Student: The target is a bacterial type II toxin-antitoxin mRNA interferase toxin of the RelE/StbE family.

Target sequence: MKTRVSIAKKAEKSLNKIPKHILIQFDLWVEIIETDGLKSMQKVKGYRDHALKGERKGQRSSSLSKSWRVIYQLNEVTNQLTVEVLEVNHHEYKK

Starting nanobody, numbered sequentially: QVQLQESGGGLVQPGGSLRLSCAASGTDGFISMMGWYRQAPGKERELVASIRFSGSTDYAESVEGRFTISRDNVKNTLYLQMNSLKPEDTAMYYCRDRWSTSWGQGTQVTVSS

Predicted structure:
Amino acid sequence: MKTRVSIAKKAEKSLNKIPKHILIQFDLWVEIIETDGLKSMQKVKGYRDHALKGERKGQRSSSLSKSWRVIYQLNEVTNQLTVEVLEVNHHEYKK
Amino acid sequence: QVQLQESGGGLVQPGGSLRLSCAASGTDGFISMMGWYRQAPGKERELVASIRFSGSTDYAESVEGRFTISRDNVKNTLYLQMNSLKPEDTAMYYCRDRWSTSWGQGTQVTVSS
Repeated sequence: MKTRVSIAKKAEKSLNKIPKHILIQFDLWVEIIETDGLKSMQKVKGYRDHALKGERKGQRSSSLSKSWRVIYQLNEVTNQLTVEVLEVNHHEYKK
Repeated sequence: QVQLQESGGGLVQPGGSLRLSCAASGTDGFISMMGWYRQAPGKERELVASIRFSGSTDYAESVEGRFTISRDNVKNTLYLQMNSLKPEDTAMYYCRDRWSTSWGQGTQVTVSS
């Protein structure tokens, strides 16, 4: 099963504004998915990949850093899995 | 914001070589994944070669073995070495970040005897 990464139009603008070191982490995250598969990315402990619940049910989160997240969803049509990036968000630690 | 400028195109004979350059400038000049694209008259733009931040490369079948993409992260410059050029390589060549939606002016490569 081939896995491709795409970005939603909304997410394009956020990529233009994120720090360079986060863009690098995003590119590496994409590379693992496209070369080694989604499951290989999900085994990387630092990404803390997990399913979201409630109104975000069907979406997943991976950490690019302590404070930056990729929100994505999966779309599988026929034998083609697509990882669609919905958001790349700065998530500051707060209580 | 990244500004990309292609250069190095020209007129060459079949079998010749050219080296294209793509200079990224501005404070955000480094981009994670880069590619060279080309568009011949009347045809759709196609990916020719790409290089990931890791250094992993990918090539269109039509150019594999003849073209080499590389990147100099110190100079923030992307290169395309084109060897054994054929008339069908004639096109406007563009460099682009995978996540960008804009195209530069490009650099013309013409292979003709």

Tutor: Every structure and effect here is a prediction, with no binding measurements behind it.

Student: The first step is Ser56Arg in the nanobody's CDR2. What happens?

Tutor: Ser56 hydrogen-bonds to the target's Glu31. The mutation is expected to reduce affinity, so the starting design remains the baseline. The variant cannot be placed reliably on the target, leaving the cause unclear.

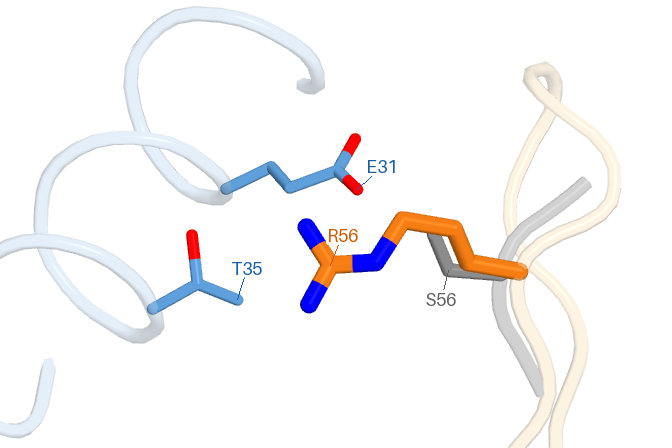
Ser56Arg overlaid on the earlier pose near Glu31 and Thr35, with the old side chain gray, the new orange and target residues blue. In every panel, a dashed line is a polar contact in that particular model; some don't hold up in repeat predictions, and the text doesn't count them.

Student: What about Asp28Gln with Gly29Glu, in CDR1?

Tutor: Asp28 rests against the target's Lys20, while Gly29 has no stable partner. Predicted affinity decreases, and the pair is dropped. With the binding geometry uncertain, neither mutation can be singled out.

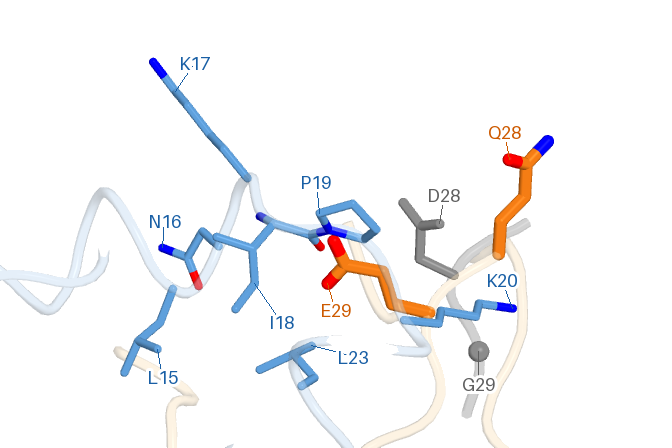
Asp28Gln and Gly29Glu overlaid on the earlier pose near target Leu15, Lys20 and Leu23.

Student: And Phe53Arg, in CDR2?

Tutor: Phe53 lies against the target's Ile24. Computed binding goes up, making this the baseline. Arg53 only grazes Ile24 and Asp27, and Ser56 loses its hydrogen bond. However, the binder's Asp28 now forms a salt bridge with Lys20, and its Ile31 meets Lys20 and Ile24, so the benefit may come from CDR1 settling differently.

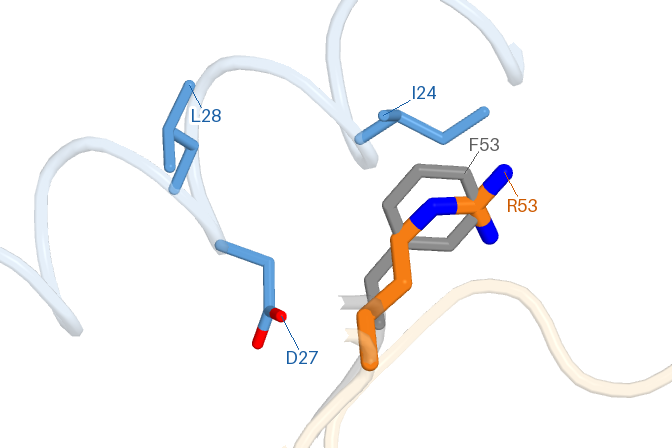
Phe53Arg beside target Ile24, Asp27 and Leu28.

Student: How about Asp28Arg with Arg53Lys?

Tutor: Asp28 holds that salt bridge, and Arg53 brushes Ile24 and Asp27. The pair is expected to hurt badly and is discarded. No dependable pose emerges. A positive charge facing Lys20 could be repelled, though Lys53 may also contribute.

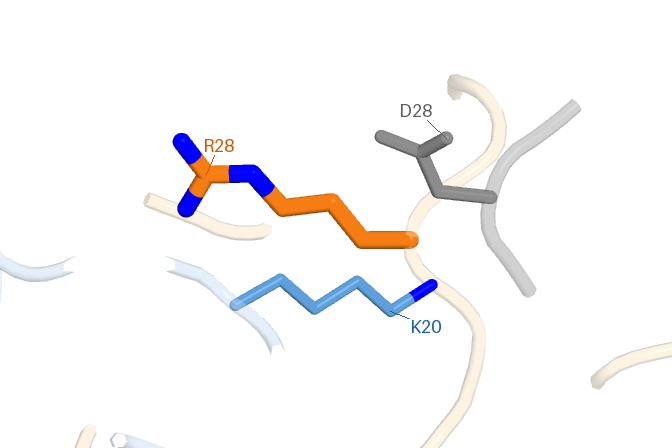
Asp28Arg beside target Lys20.

Student: What does Arg52Lys do in CDR2?

Tutor: Arg52 leans on the target's Glu31 and Thr35 and forms a salt bridge with Glu34. Predicted affinity decreases sharply, so the baseline stands. The pose is uncertain, but positive charge alone seems insufficient; arginine's broad, flat end may matter.

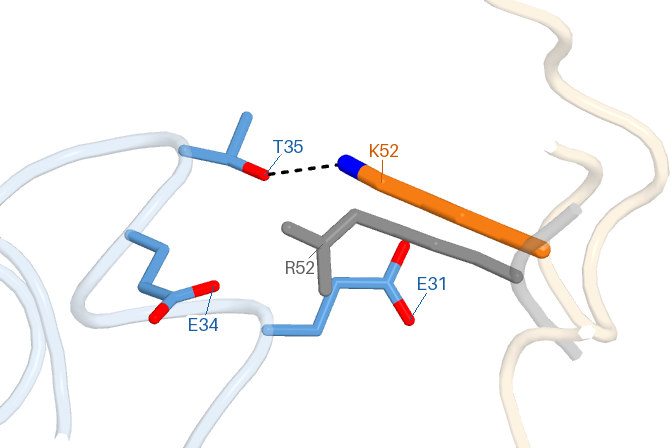
Arg52Lys beside target Glu31, Glu34 and Thr35.

Student: And Met33Ser, in CDR1?

Tutor: Met33 hydrogen-bonds to the target's Asp27 through its backbone. This mutation is expected to enhance affinity and is kept. Ser33 retains that bond and adds one from its side chain, probably because a small hydroxyl fits well beside the carboxylate.

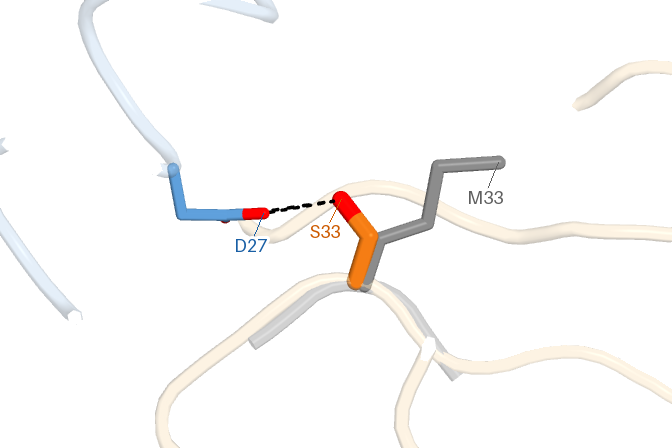
Met33Ser beside target Asp27.

Student: What about Arg52Asn?

Tutor: Arg52 still spans Glu31, Glu34 and Thr35. Computed binding goes down steeply, and arginine stays. Asn52 touches and hydrogen-bonds to Glu31 but seems too short for the other two. New contacts, from binder Ile31 to Leu23 and Arg53 to Asp27, apparently cannot compensate.

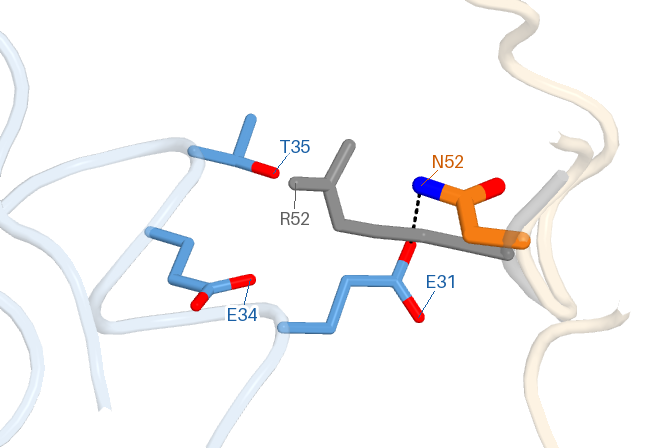
Arg52Asn beside target Glu31, Glu34 and Thr35.

Student: Suppose we take Arg52Tyr with Asp58Asn, both in CDR2?

Tutor: Arg52 has those same partners, and Asp58 forms a salt bridge with the target's Lys2. Predicted affinity increases, and both mutations enter the baseline. Tyr52 covers Glu31 and Thr35 and hydrogen-bonds to Glu34, Asn58 bonds to Glu34's backbone, and Arg53 settles against Ile24. The credit cannot be divided, but reach and a flat surface may matter more than charge at 52.

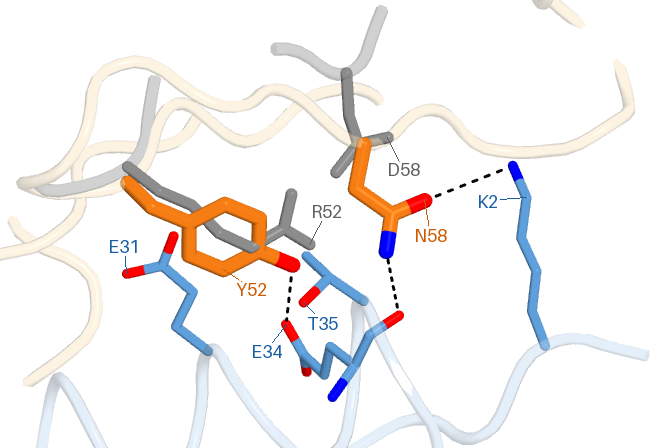
Arg52Tyr and Asp58Asn beside target Lys2, Glu31, Glu34 and Thr35.

Student: How does Ser33Asp fare?

Tutor: Ser33 bonds to Asp27 through both backbone and side chain. The mutation is expected to reduce affinity greatly and is rejected. Asp33 loses those bonds and sets one negative charge against another, the likely cause. CDR2 gains contacts, but the binder's Ile31, Ser32 and Trp99 each lose some.

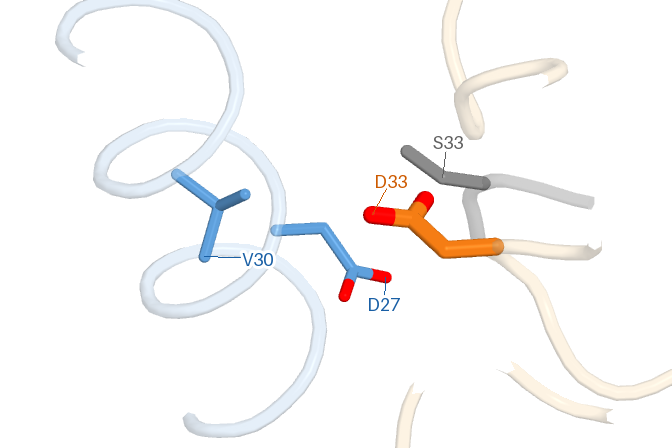
Ser33Asp beside target Asp27 and Val30.

Student: And Ser56Arg with Tyr59Phe?

Tutor: Ser56 now hardly reaches Glu31, and Tyr59 makes a backbone hydrogen bond with the target's Arg4. The pair is expected to help and is carried forward. Arg56 lies across Glu31 and Thr35, hydrogen-bonds to Thr35 and forms salt bridges with Glu31 and Asp36. Phe59's backbone bond goes to Lys2 instead. Arginine plausibly suits this acidic patch, but alone it lowered predicted affinity in the starting design, so it may depend on Phe59 or the intervening mutations.

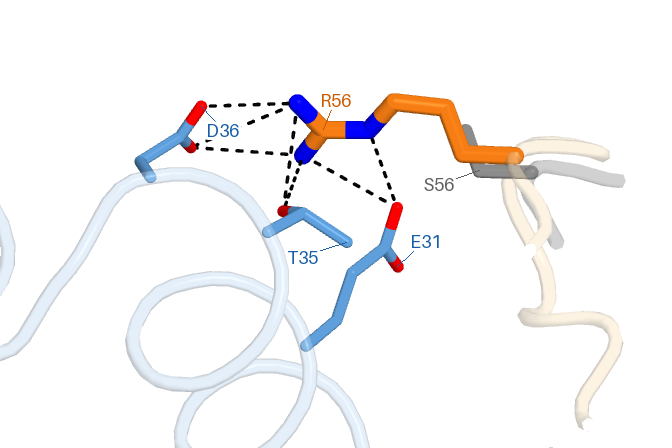
Ser56Arg beside target Glu31, Thr35 and Asp36.

Student: What about Ser32Asn with Ser54Asn?

Tutor: Ser32 sits against the target's Asp27, and Ser54 hydrogen-bonds to Glu31. Predicted affinity decreases substantially, so both serines stay. The asparagines keep those contacts, but Arg56 loses Glu31 and Arg53 shifts from Ile24 to Leu28. The extra bulk may displace these neighbors.

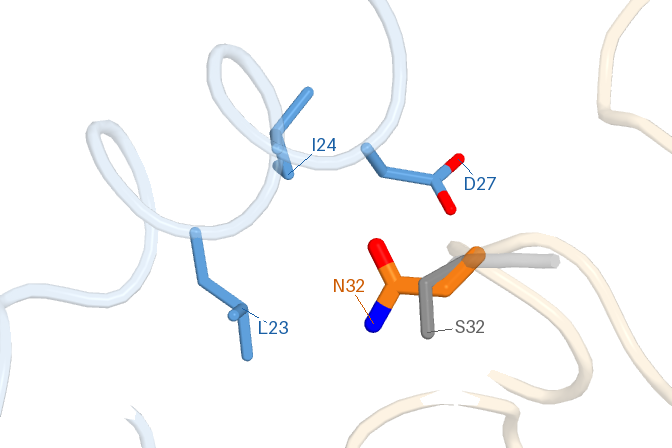
Ser32Asn beside target Leu23, Ile24 and Asp27.

Student: And Asn58Arg with Trp99Phe?

Tutor: Asn58 hydrogen-bonds to Lys2 and Glu34's backbone. Trp99, in CDR3, nestles among the target's Ile7, Leu15, Leu23, Phe26 and Val30, also touching and hydrogen-bonding to Asp27. Computed binding goes down, leaving the baseline unchanged. Phe99, smaller and lacking a ring NH, loses Leu23 and the Asp27 bond. Arg58 bonds to the backbones of Thr3 and Glu34, but it and Phe59 let go of Lys2. Either mutation could be responsible.

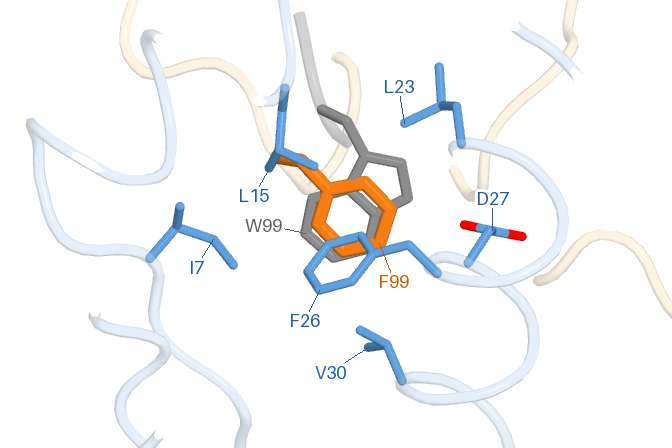
Trp99Phe among target Ile7, Leu15, Leu23, Phe26, Asp27 and Val30.

Student: What do Ile31Val and Arg53Tyr do?

Tutor: The binder's Ile31 touches Lys20, and Arg53 touches Ile24. A large decrease in affinity is predicted, so neither is kept. Val31 still meets Lys20, while Tyr53 leaves Ile24 and only skims Asp27 and Glu31. A ring may suit 53 poorly, as phenylalanine also suggested, but these contacts hardly explain so large a drop.

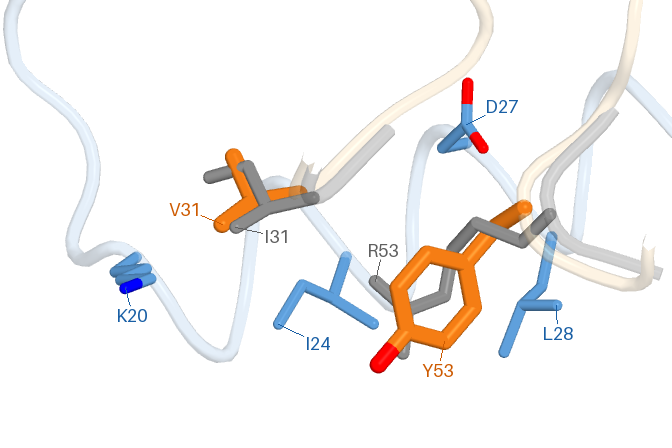
Ile31Val and Arg53Tyr beside target Lys20, Ile24, Asp27 and Leu28.

Student: How about Arg56Ala with Asn58Asp?

Tutor: Arg56 engages Glu31, Thr35 and Asp36, while Asn58 bonds to Lys2 and Glu34's backbone. This pair is expected to hurt and is set aside. Ala56 scarcely reaches Glu31, and Phe59 loses its Lys2 bond. Asp58 forms salt bridges with Lys2 and Arg4 but sits near the negative Glu34. That repulsion and the missing arginine may both contribute.

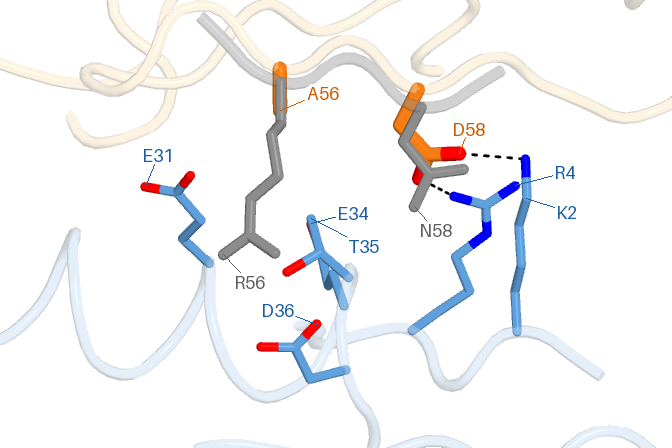
Arg56Ala and Asn58Asp beside target Lys2, Arg4, Glu31, Glu34, Thr35 and Asp36.

Student: And Ser33Tyr?

Tutor: Ser33 is still hydrogen-bonded to Asp27. Computed binding goes down sharply, and serine stays. The variant has no trustworthy pose; perhaps the rigid ring is too bulky here.

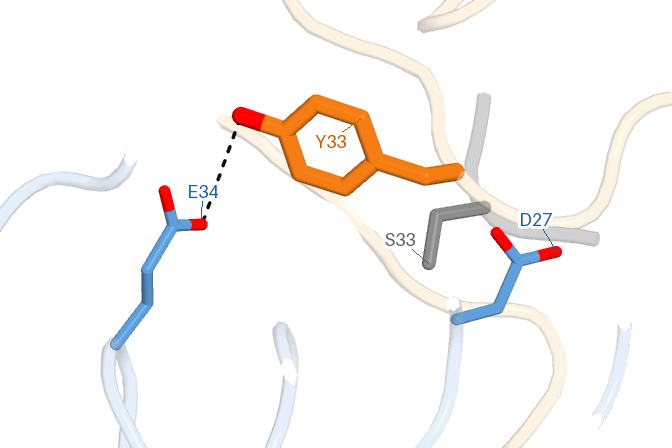
Ser33Tyr beside target Asp27 and Glu34.

Student: What does Ser33Asp do on the current baseline?

Tutor: It removes the same serine anchored to Asp27. Predicted affinity again decreases greatly, so it is rejected. Asp33 presses against Asp27, suggesting the same repulsion. Ser32 gains a hydrogen bond to Asp27, but Ile31, Arg56 and Asn58 all lose target contacts.

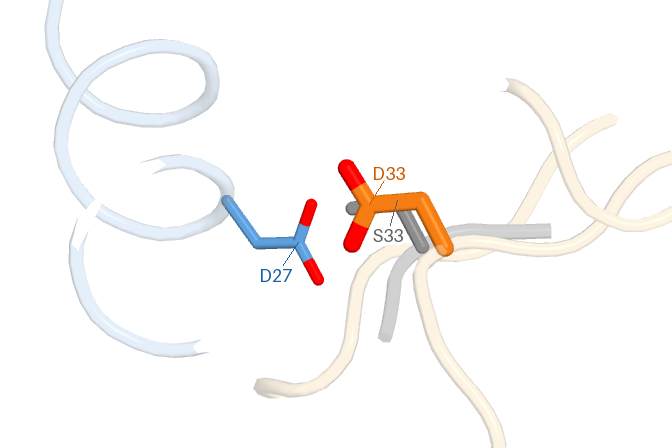
Ser33Asp beside target Asp27.

Student: What about Thr101Trp, in CDR3?

Tutor: Thr101 makes only glancing contact with the target's Glu12 and Asn16. The mutation is expected to reduce affinity, and threonine stays. Trp101 lies against Ile7, Glu12 and Leu15 and hydrogen-bonds to Glu12, so the contacts do not explain the loss.

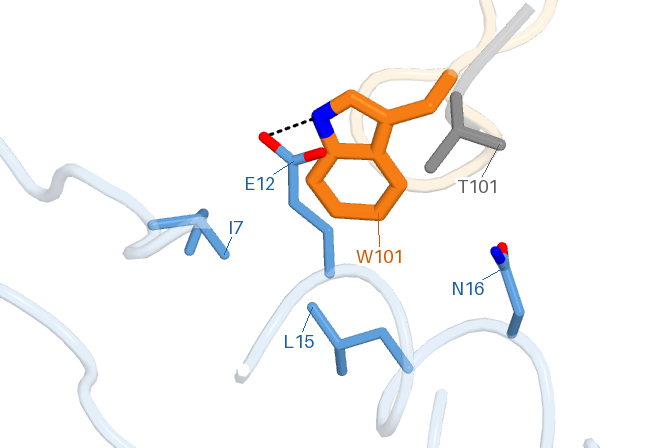
Thr101Trp beside target Ile7, Glu12, Leu15 and Asn16.

Student: Which design comes out best overall?

Tutor: The one carrying Met33Ser, Arg52Tyr, Phe53Arg, Ser56Arg, Asp58Asn and Tyr59Phe. Its predicted affinity is far above the starting design's, and its interface is modelled with confidence.

Final sequence: QVQLQESGGGLVQPGGSLRLSCAASGTDGFISSMGWYRQAPGKERELVASIYRSGRTNFAESVEGRFTISRDNVKNTLYLQMNSLKPEDTAMYYCRDRWSTSWGQGTQVTVSS

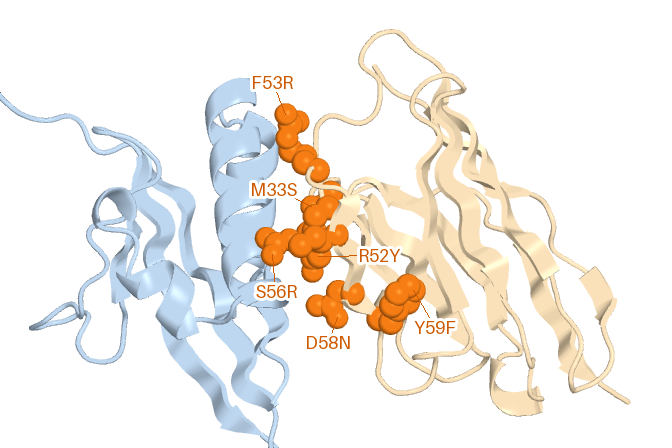
The whole final complex, with the target pale blue, the binder pale orange and side chains that differ from the start as orange spheres.

Student: So what does this target want from a binder?

Tutor: The predictions favor a large aromatic in the hydrophobic patch around the target's Ile7, Leu15, Leu23, Phe26 and Val30, where Trp99 also bonds to Asp27. They favor polar partners for the acidic helix face: a small hydroxyl at binder position 33 for Asp27, and a long, flat-ended side chain at 52, tyrosine or arginine, spanning Glu31, Glu34 and Thr35. In the final setting, Arg56 reaches Glu31 and Asp36, Arg98 pairs with Glu34, and neutral Asn58 links Lys2 and Glu34. Arginine is preferred at 53, and the binder's Asp28 and Glu64 complement the target's Lys20 and Lys2.

They disfavor a negative charge or a bulky ring at 33, lysine or asparagine at 52, enlarging Ser32 and Ser54 together, and tryptophan at 101, despite its added contacts.